# Design review: a minibinder against a Flavobacterium DoxX family protein

The binder covered a largely hydrophobic surface on its target, a DoxX family protein from Flavobacterium. Helices supplied most of this surface through leucine, isoleucine and phenylalanine side chains, while a histidine and a nearby loop offered polar groups.

Target sequence: MKKILSFFTGSINSNEIYIEIIYLLFRIHVGFTIAFGAGLSKVFHKIDEKGTEDWANLAFGVPEWFVKQVGEIGFNFPSPTFWAYAATYGEFIGGLLIIFGLFTRISALQLAFQFFVISFIWYDNPEFITGMYFQQLYFFCFLIIFGFGSGKLSLDYFMQLQKKSSN

Starting binder, 81 residues: DEEEEEMTPEEVKEEIKEQIEILKEVVKIAEEAAKKLKEKIKSLEPDGDSDNLKYLLMQLLKLMFTIAVMEMTIGMMKAQL

Folding the sequences together gives this model.
């Protein structure tokens, strides 16, 4: 149990601070893009298919089209609505967690799962090489974050240091 | 858990102090970039290209998150000294 917890809160670290800064910039870009580009737009979504961009046409929750698509690919137990909320808030909250480097590996793992589904399961007949390019890129971005963990410039790392110093 | 190198508590504190100073310099650069970006946003005409304004605002927000995480990290590093 301690080995499992240590893995999910740990990271593979560099002794070079410039590498850690570059990794931070990578995490922030990926996390920001997913939280605000994918997650937030589902949390505050347009009321109709042709909706305007003004605030009067936004609804809070998950879009009906997303609930339907989640159910169609097989996520029905306990309900497609449950999985639509889990995926939507997994993107928004998970992206924010990656930005701050908090619970980084678990957040990256669940986002990697989402982008695996998007990249390889969700759409029929994608082009072999050109199809789902960005979705596959994000899948591997989250695998990288899962593999390396949070890095030194993160909340996970400093919680790990506090545990070691208190012993 | 990866193999740890043997460092004394004093060597760890000196490394943390060095990293703090490097992060402070990066924060200064990022804050200057944010100031310039805010000035560029203010110079745009109100009826100008709204997509360009939205893009610049999103880049400013991303930069502000970067600064916030670095400032948090500096604060937490100081607490370890």
């Amino acid at each position: 149990m301690k080995k499992i917890l240590s893995f999910f809160t740990g990271s593979i670290n560099s002794n070079e601070i410039y590498i850690e800064i570059i990794y931070l910039l990578f995490r922030i870009h990926v996390g920001f893009t997913i939280a605000f580009g994918a997650g937030l737009s589902k949390v505050f979504h347009k009321i109709d298919e042709k909706g305007t961009e003004d605030w009067a046409n936004l609804a809070f929750g998950v879009p009906e089209w997303f609930v339907k698509q989640v159910g169609e690919i097989g996520f029905n137990f306990p309900s497609p609505t449950f999985w639509a909320y889990a995926a939507t808030y997994g993107e928004f909250i998970g992206g924010l967690l990656i930005i701050f480097g908090l619970f980084t590996r678990i957040s990256a793992l669940q986002l990697a799962f989402q982008f695996f589904v998007i990249s390889f399961i969700w759409y029929d007949n994608p082009e072999f090489i050109t199809g789902m390019y960005f979705q596959q890129l994000y899948f591997f971005c989250f695998l990288i974050i899962f593999g390396f963990g949070s890095g030194k410039l993160s909340l996970d790392y400093f919680m790990q240091l506090q545990k070691k110093s208190s012993n | 858990d990866e193999e740890e190198e043997e460092m004394t508590p004093e060597e760890v504190k000196e490394e943390i102090k060095e990293q703090i100073e490097i992060l402070k310099e990066v924060v200064k650069i990022a804050e200057e970039a944010a100031k310039k970006l805010k000035e560029k946003i203010k110079s745009l005409e109100p009826d100008g290209d709204s997509d360009n304004l939205k893009y610049l605002l999103m880049q400013l927000l991303k930069l502000m998150f970067t600064i916030a995480v670095m400032e948090m990290t500096i604060g937490m590093m100081k607490a370890q000294l």

The binder's first helix lay against target Ile17 and Ile21. Its second helix ran from target Phe32 and Phe36, past Ile99 and Phe100, to Leu153, Leu155 and Phe158. All structures and outcomes here were predicted rather than measured, and real binding may differ. Each variant was made from the working design, the best binder up to that point, and compared with it.

## Met70→Tyr

Met70, on the binder's second helix, rested against target Leu24. Tyrosine in its place was predicted to weaken binding severely. The variant could not be placed confidently on the target, so the cause was uncertain, but a rigid ring may not have fitted where flexible methionine did.

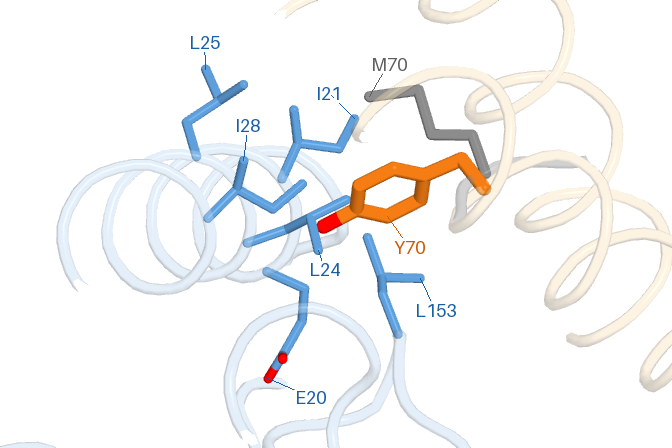
Met70→Tyr laid onto the earlier pose near target Ile21, Leu24 and Leu25, with the old side chain gray, the new one orange and target residues blue. Dashes in these pictures mark polar contacts in a single prediction; the text goes by what most predictions agree on, which may be fewer bonds.

## Phe65→Glu

The binder's Phe65 sat among target Phe32, Phe36, Ile99 and Phe100. With glutamate there, predicted affinity fell. No reliable binding geometry emerged, plausibly because the mutation removed a large nonpolar surface and brought a charge into an oily hollow.

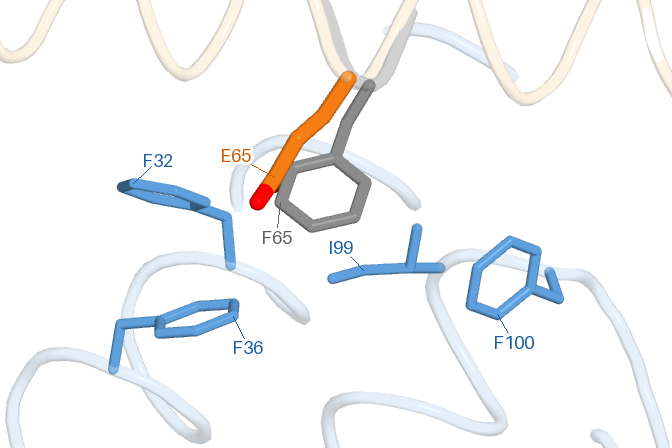
Phe65→Glu with target Phe32, Phe36, Ile99 and Phe100.

## Phe65→Tyr

Tyrosine added a hydroxyl to the same binder ring, in the same hydrophobic cluster. The calculation strongly disfavored it, and the binder's placement was again uncertain. The hydroxyl may have lacked either room or a hydrogen-bond partner, suggesting that an aromatic ring alone was not enough.

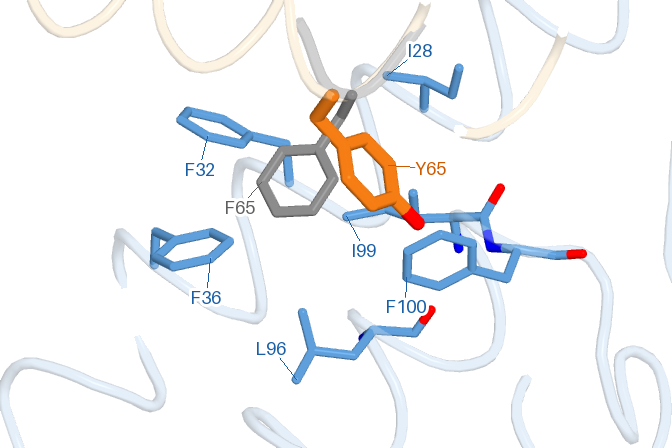
Phe65→Tyr laid onto the earlier pose among target Phe32, Phe36, Leu96, Ile99 and Phe100.

## Glu5→Ala

Glu5, in the binder's acidic N-terminal tail, had no stable contact with the target. Replacing it with alanine left computed binding about level. Alanine found no partner either, and the starting sequence remained the working design.

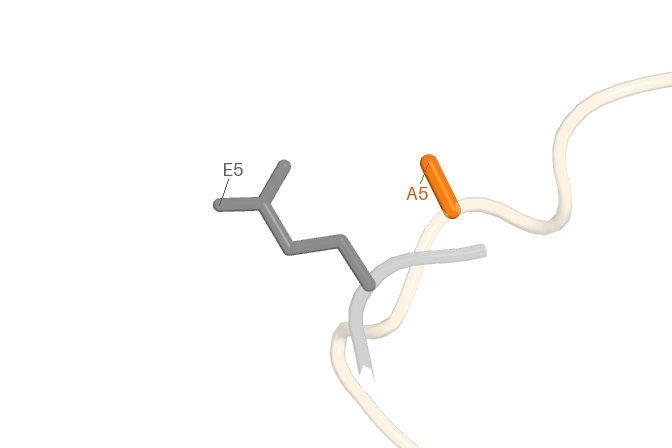
Glu5→Ala, with the old binder laid onto the new pose and no target residue close enough to draw.

## Val69→Ala and Thr73→Val

On the binder's second helix, Val69 touched target Leu24, Ile28, Ile99 and Phe100, and Thr73 touched target Leu153. Changing them to alanine and valine had a negative predicted effect, and the model gave no dependable arrangement of the complex. Lost bulk at 69 or the lost hydroxyl at 73 could have contributed, but this variant did not separate them.

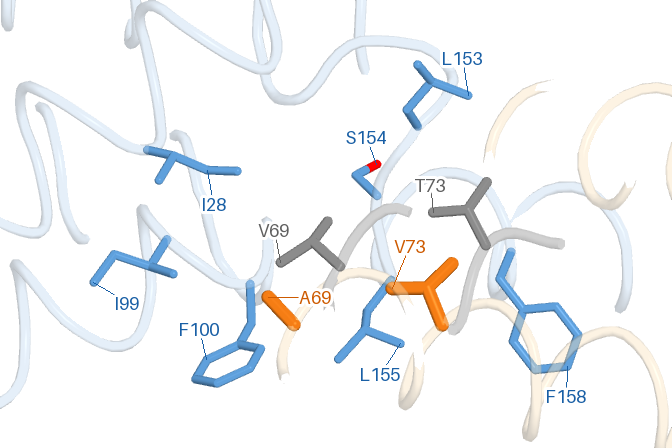
Val69→Ala and Thr73→Val with target Ile28, Ile99, Phe100, Leu153 and Ser154.

## Gln19→Asp

Gln19, on the binder's first helix, leaned on target Ile17. Aspartate was predicted to strengthen binding and entered the working design. It kept the Ile17 contact, while binder Ile22 gained one with target Tyr18. The negative charge may have suited nearby target Lys152, although no salt bridge appeared.

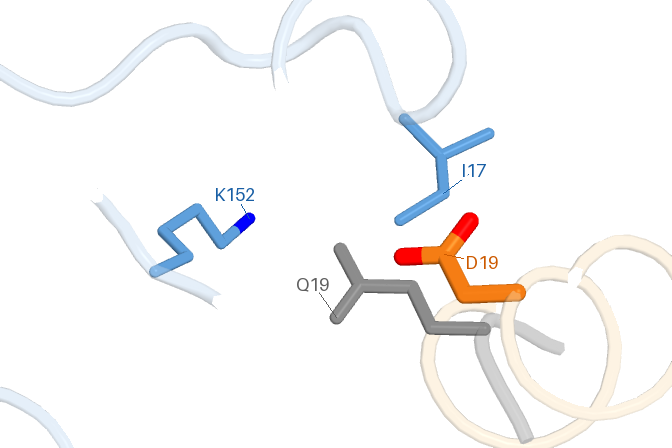
Gln19→Asp with target Ile17 and Lys152.

## Asp19→Glu

The binder's new Asp19, still against target Ile17, was lengthened by one carbon to glutamate. Predicted affinity hardly moved, so aspartate stayed. Glu19 touched Ile17 and formed a salt bridge with target Lys152. Exposed ion pairs often repay little more than the cost of displacing water and ordering the side chains, which may explain the lack of gain.

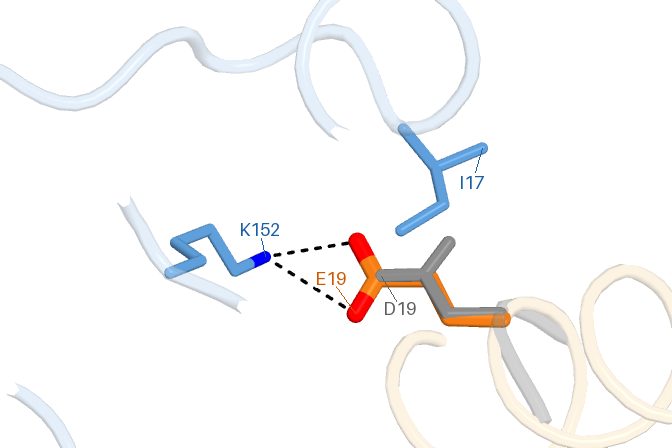
Asp19→Glu with target Ile17 and Lys152.

## Lys62→Glu

The binder's Lys62 formed a hydrogen bond to target His29 and lay against target Phe32. Reversing its charge with glutamate was favored by the calculation, and the mutation was carried forward. Glu62 made both interactions and also packed against His29, while binder Val69 lost touch with target Leu24. A carboxylate was probably a better partner for this histidine, whose ring can donate a hydrogen bond and sometimes carries a positive charge.

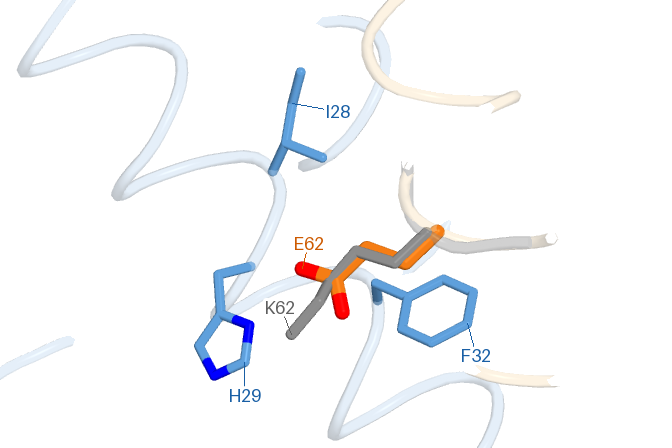
Lys62→Glu with target Ile28, His29 and Phe32.

## Val69→Ala and Thr73→Asn

In the working design, Val69 contacted target Ile28, Ile99 and Phe100, and Thr73 contacted target Leu153. With alanine and asparagine in their places, computed binding went up, and both were kept.

Ala69 still reached Ile28 and Phe100. Asn73 retained Leu153 and added a hydrogen bond to the backbone of target Ser154. Elsewhere, binder Met70, Met72 and Ala79 picked up contacts with target Leu25, Phe100 and Phe158, respectively. The amide may have anchored the helix at the target loop while alanine let it settle. The earlier pairing of alanine with valine pointed toward asparagine as the useful difference, but positions 19 and 62 had since changed, so neither mutation could be credited alone.

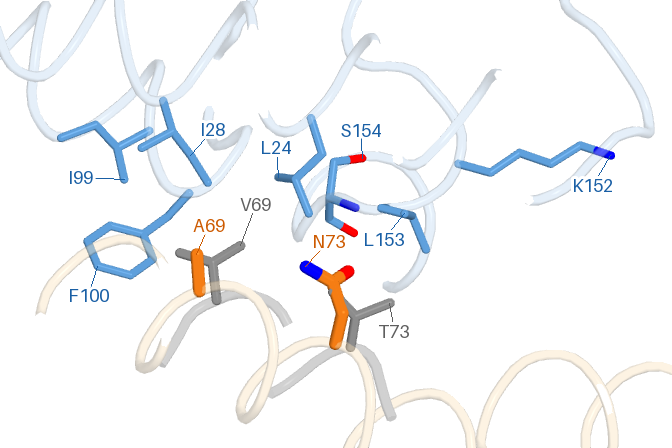
Val69→Ala and Thr73→Asn with target Ile28, Phe100, Leu153 and Ser154.

## Ala69→Lys and Met76→Phe

Binder Ala69, beside target Ile28 and Phe100, became lysine, and binder Met76, beside target Leu155 and Phe158, became phenylalanine. Predicted affinity fell steeply.

Both positions kept their partners, and Lys69 added contact with target Leu24 and a hydrogen bond to the Phe100 backbone. However, binder Asn73 lost its bond to target Ser154, and binder Phe65 and Met72 parted from target Ile99 and Leu155, respectively. A partly buried charge, the extra bulk, or both may have disturbed the fit of the helix.

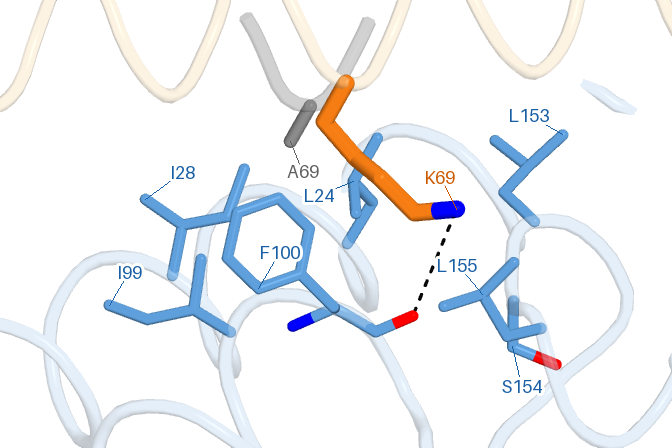
Ala69→Lys with target Leu24, Ile28, Ile99 and Phe100.

## Lys36→Asp

Lys36, on the binder's first helix, made no lasting contact with the target. Aspartate there had an essentially neutral predicted effect and was not retained. It also stayed clear of the target, and a new salt bridge between binder Lys54 and target Glu53 brought no evident benefit.

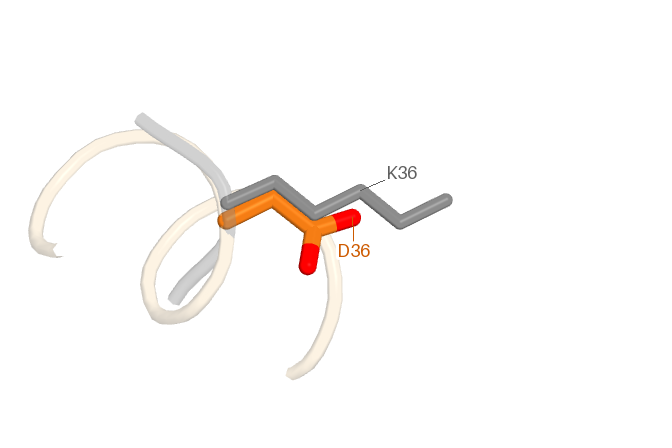
Lys36→Asp, with no target residue near enough to show.

## Val26→Leu and Leu61→Met

Binder Val26 only grazed target Ile21, while binder Leu61 lay against target Phe32 and Phe36. With leucine at 26 and methionine at 61, computed binding was much the same, and the working design stood. Leu26 met Ile21 more fully and Met61 kept both rings, but binder Met70 lost target Leu25. Small gains and losses in packing may have cancelled.

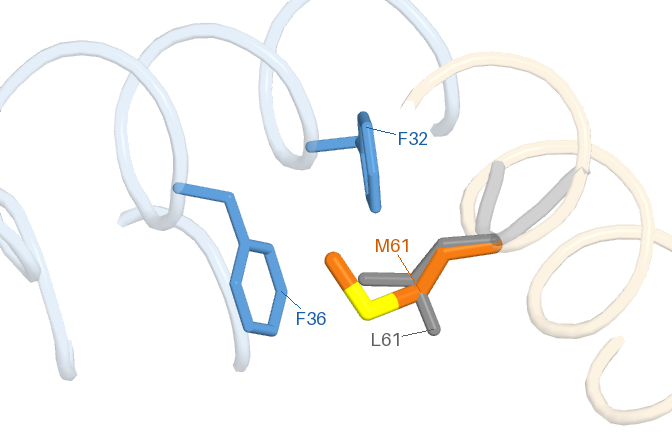
Leu61→Met with target Phe32 and Phe36.

## Asp19→Glu and Leu61→Glu

Glutamate replaced both binder Asp19, which touched target Ile17, and binder Leu61, which touched target Phe32 and Phe36. The pair was predicted to weaken binding greatly.

The binder shifted on the target. Glu19 now met target Leu153 and the Ser154 backbone, and Glu61 scarcely reached Phe32. Binder Val12 and Glu15 found partners near the target's C-terminus, but binder Leu23 left target Ile21 and binder Met58 left both phenylalanines. Since Asp19→Glu alone had been neutral in an earlier design, the likelier cause was a charge at 61 facing the aromatic patch.

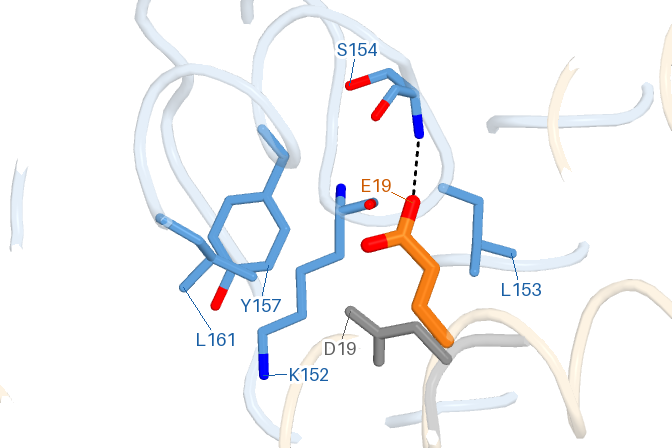
Asp19→Glu, with the old binder laid onto the new pose, near target Lys152, Leu153, Ser154 and Tyr157.

## Glu39→Ala and Leu61→Met

Binder Glu39, which had no regular target partner, became alanine, and binder Leu61, on target Phe32 and Phe36, became methionine. The calculation showed no clear preference, and neither mutation was kept. Ala39 remained outside the interface and Met61 contacted both rings, again suggesting that 61 tolerated another nonpolar side chain of similar size.

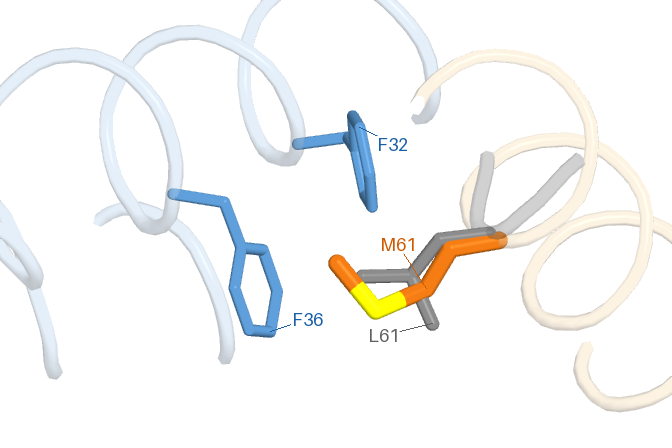
Leu61→Met beside target Phe32 and Phe36.

## Asn73→His

The binder's Asn73 touched target Leu153 and bonded to the backbone of target Ser154. With histidine there, computed binding went down sharply. His73 packed against both residues and formed hydrogen bonds to their backbones, yet binder Phe65, Ala69 and Met70 lost target Ile99, Ile28 and Leu25, respectively. The larger ring may have made its local bonds at the expense of hydrophobic packing along the helix.

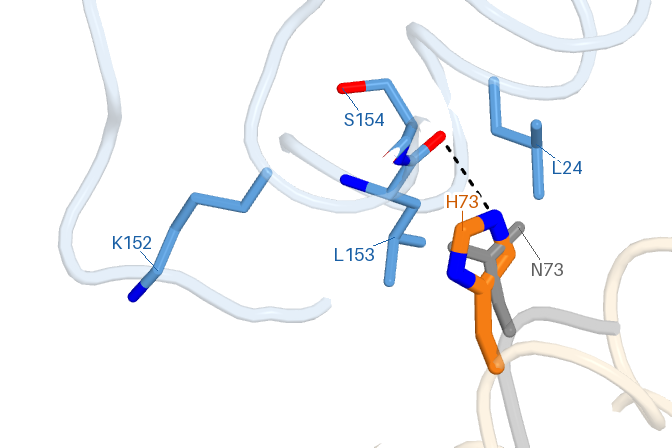
Asn73→His with target Leu24, Lys152, Leu153 and Ser154.

## Asn73→Leu

Leucine, similar in shape but nonpolar, replaced the same binder asparagine at target Leu153 and Ser154. The predicted effect was negative, though less so than for histidine. Leu73 touched target Leu24, Leu153, Ser154 and Phe158, but its side chain could not make the hydrogen bond. Binder Met77 took over from Ala79 at target Phe158, and binder Ala69 and Met70 again lost target Ile28 and Leu25. Extra local packing apparently did not make up for these losses.

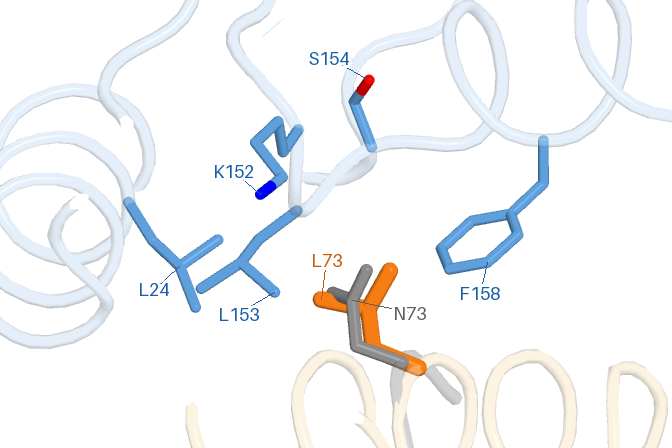
Asn73→Leu with target Leu24, Leu153, Ser154 and Phe158.

## Glu3→Pro

Glu3, in the binder's tail, had no persistent target contact. Proline left predicted affinity about where it was and was not adopted. It made no steady contact either, so restricting the backbone here probably mattered little to the interface.

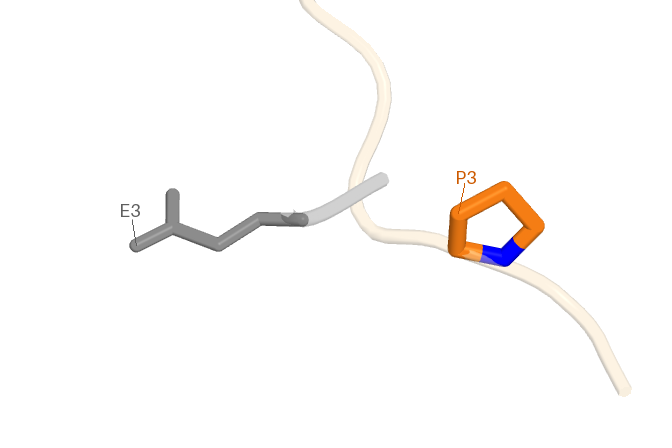
Glu3→Pro, with the old binder laid onto the new pose and no target residue within drawing range.

## Asp1→Ser

Asp1, the binder's first residue, did not engage the target consistently. Serine was neither favored nor disfavored by the calculation, and aspartate remained. The new residue was equally detached, which likely explained the result.

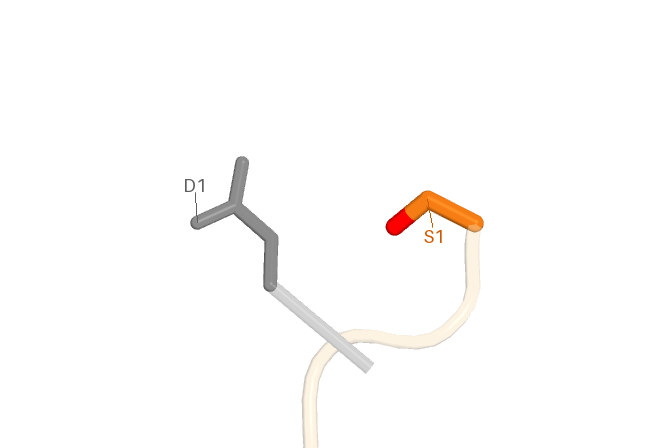
Asp1→Ser, with the old binder laid onto the new pose and no target residue close enough to appear.

## The final design and what the target wants

The best design carried Gln19→Asp, Lys62→Glu, Val69→Ala and Thr73→Asn. Its predicted binding was far stronger than that of the starting sequence, and its interface was modelled with confidence.

Final binder: DEEEEEMTPEEVKEEIKEDIEILKEVVKIAEEAAKKLKEKIKSLEPDGDSDNLKYLLMQLLELMFTIAAMEMNIGMMKAQL

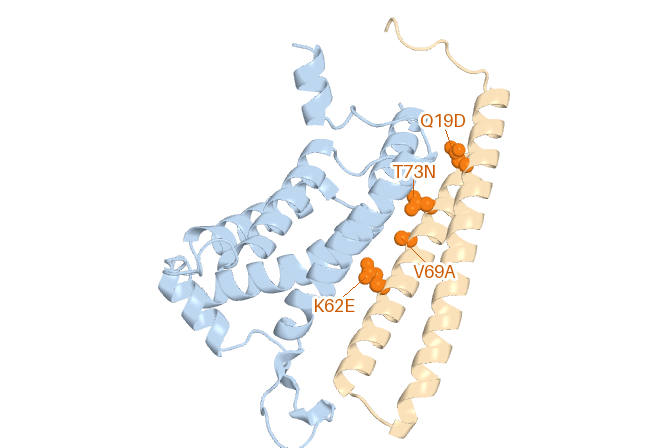
The whole final complex, with the target pale blue, the binder pale orange and the side chains that differ from the start as orange spheres.

The predictions favored a closely fitted hydrophobic face on the binder's second helix. Phe65 sat among target Phe32, Phe36, Leu96, Ile99 and Phe100, and was preferred to both tyrosine and glutamate. Binder position 61 accepted leucine or methionine, and alanine suited 69 when paired with Asn73. Binder Met58, Met70, Met72 and Met76 extended this face, supported by Ile22 and Leu23 on the first helix, although among these only Met70 was varied alone.

The favored polar residues on the binder were an acid at 19 near target Lys152, glutamate at 62 facing target His29, and asparagine at 73 bonded to the backbone of target Ser154. Mutations in the binder's tail or at its positions 36 and 39 made little predicted difference.

The calculations argued against tyrosine at binder positions 65 and 70, a charge at 65, and histidine or leucine at 73. Charges at 61 and 69 also looked unfavorable, though both were tried only alongside another mutation. Several disfavored variants gained contacts at the mutated residue while losing them elsewhere, so the predictions favored side chains that met their own partner and left the rest of the helix seated.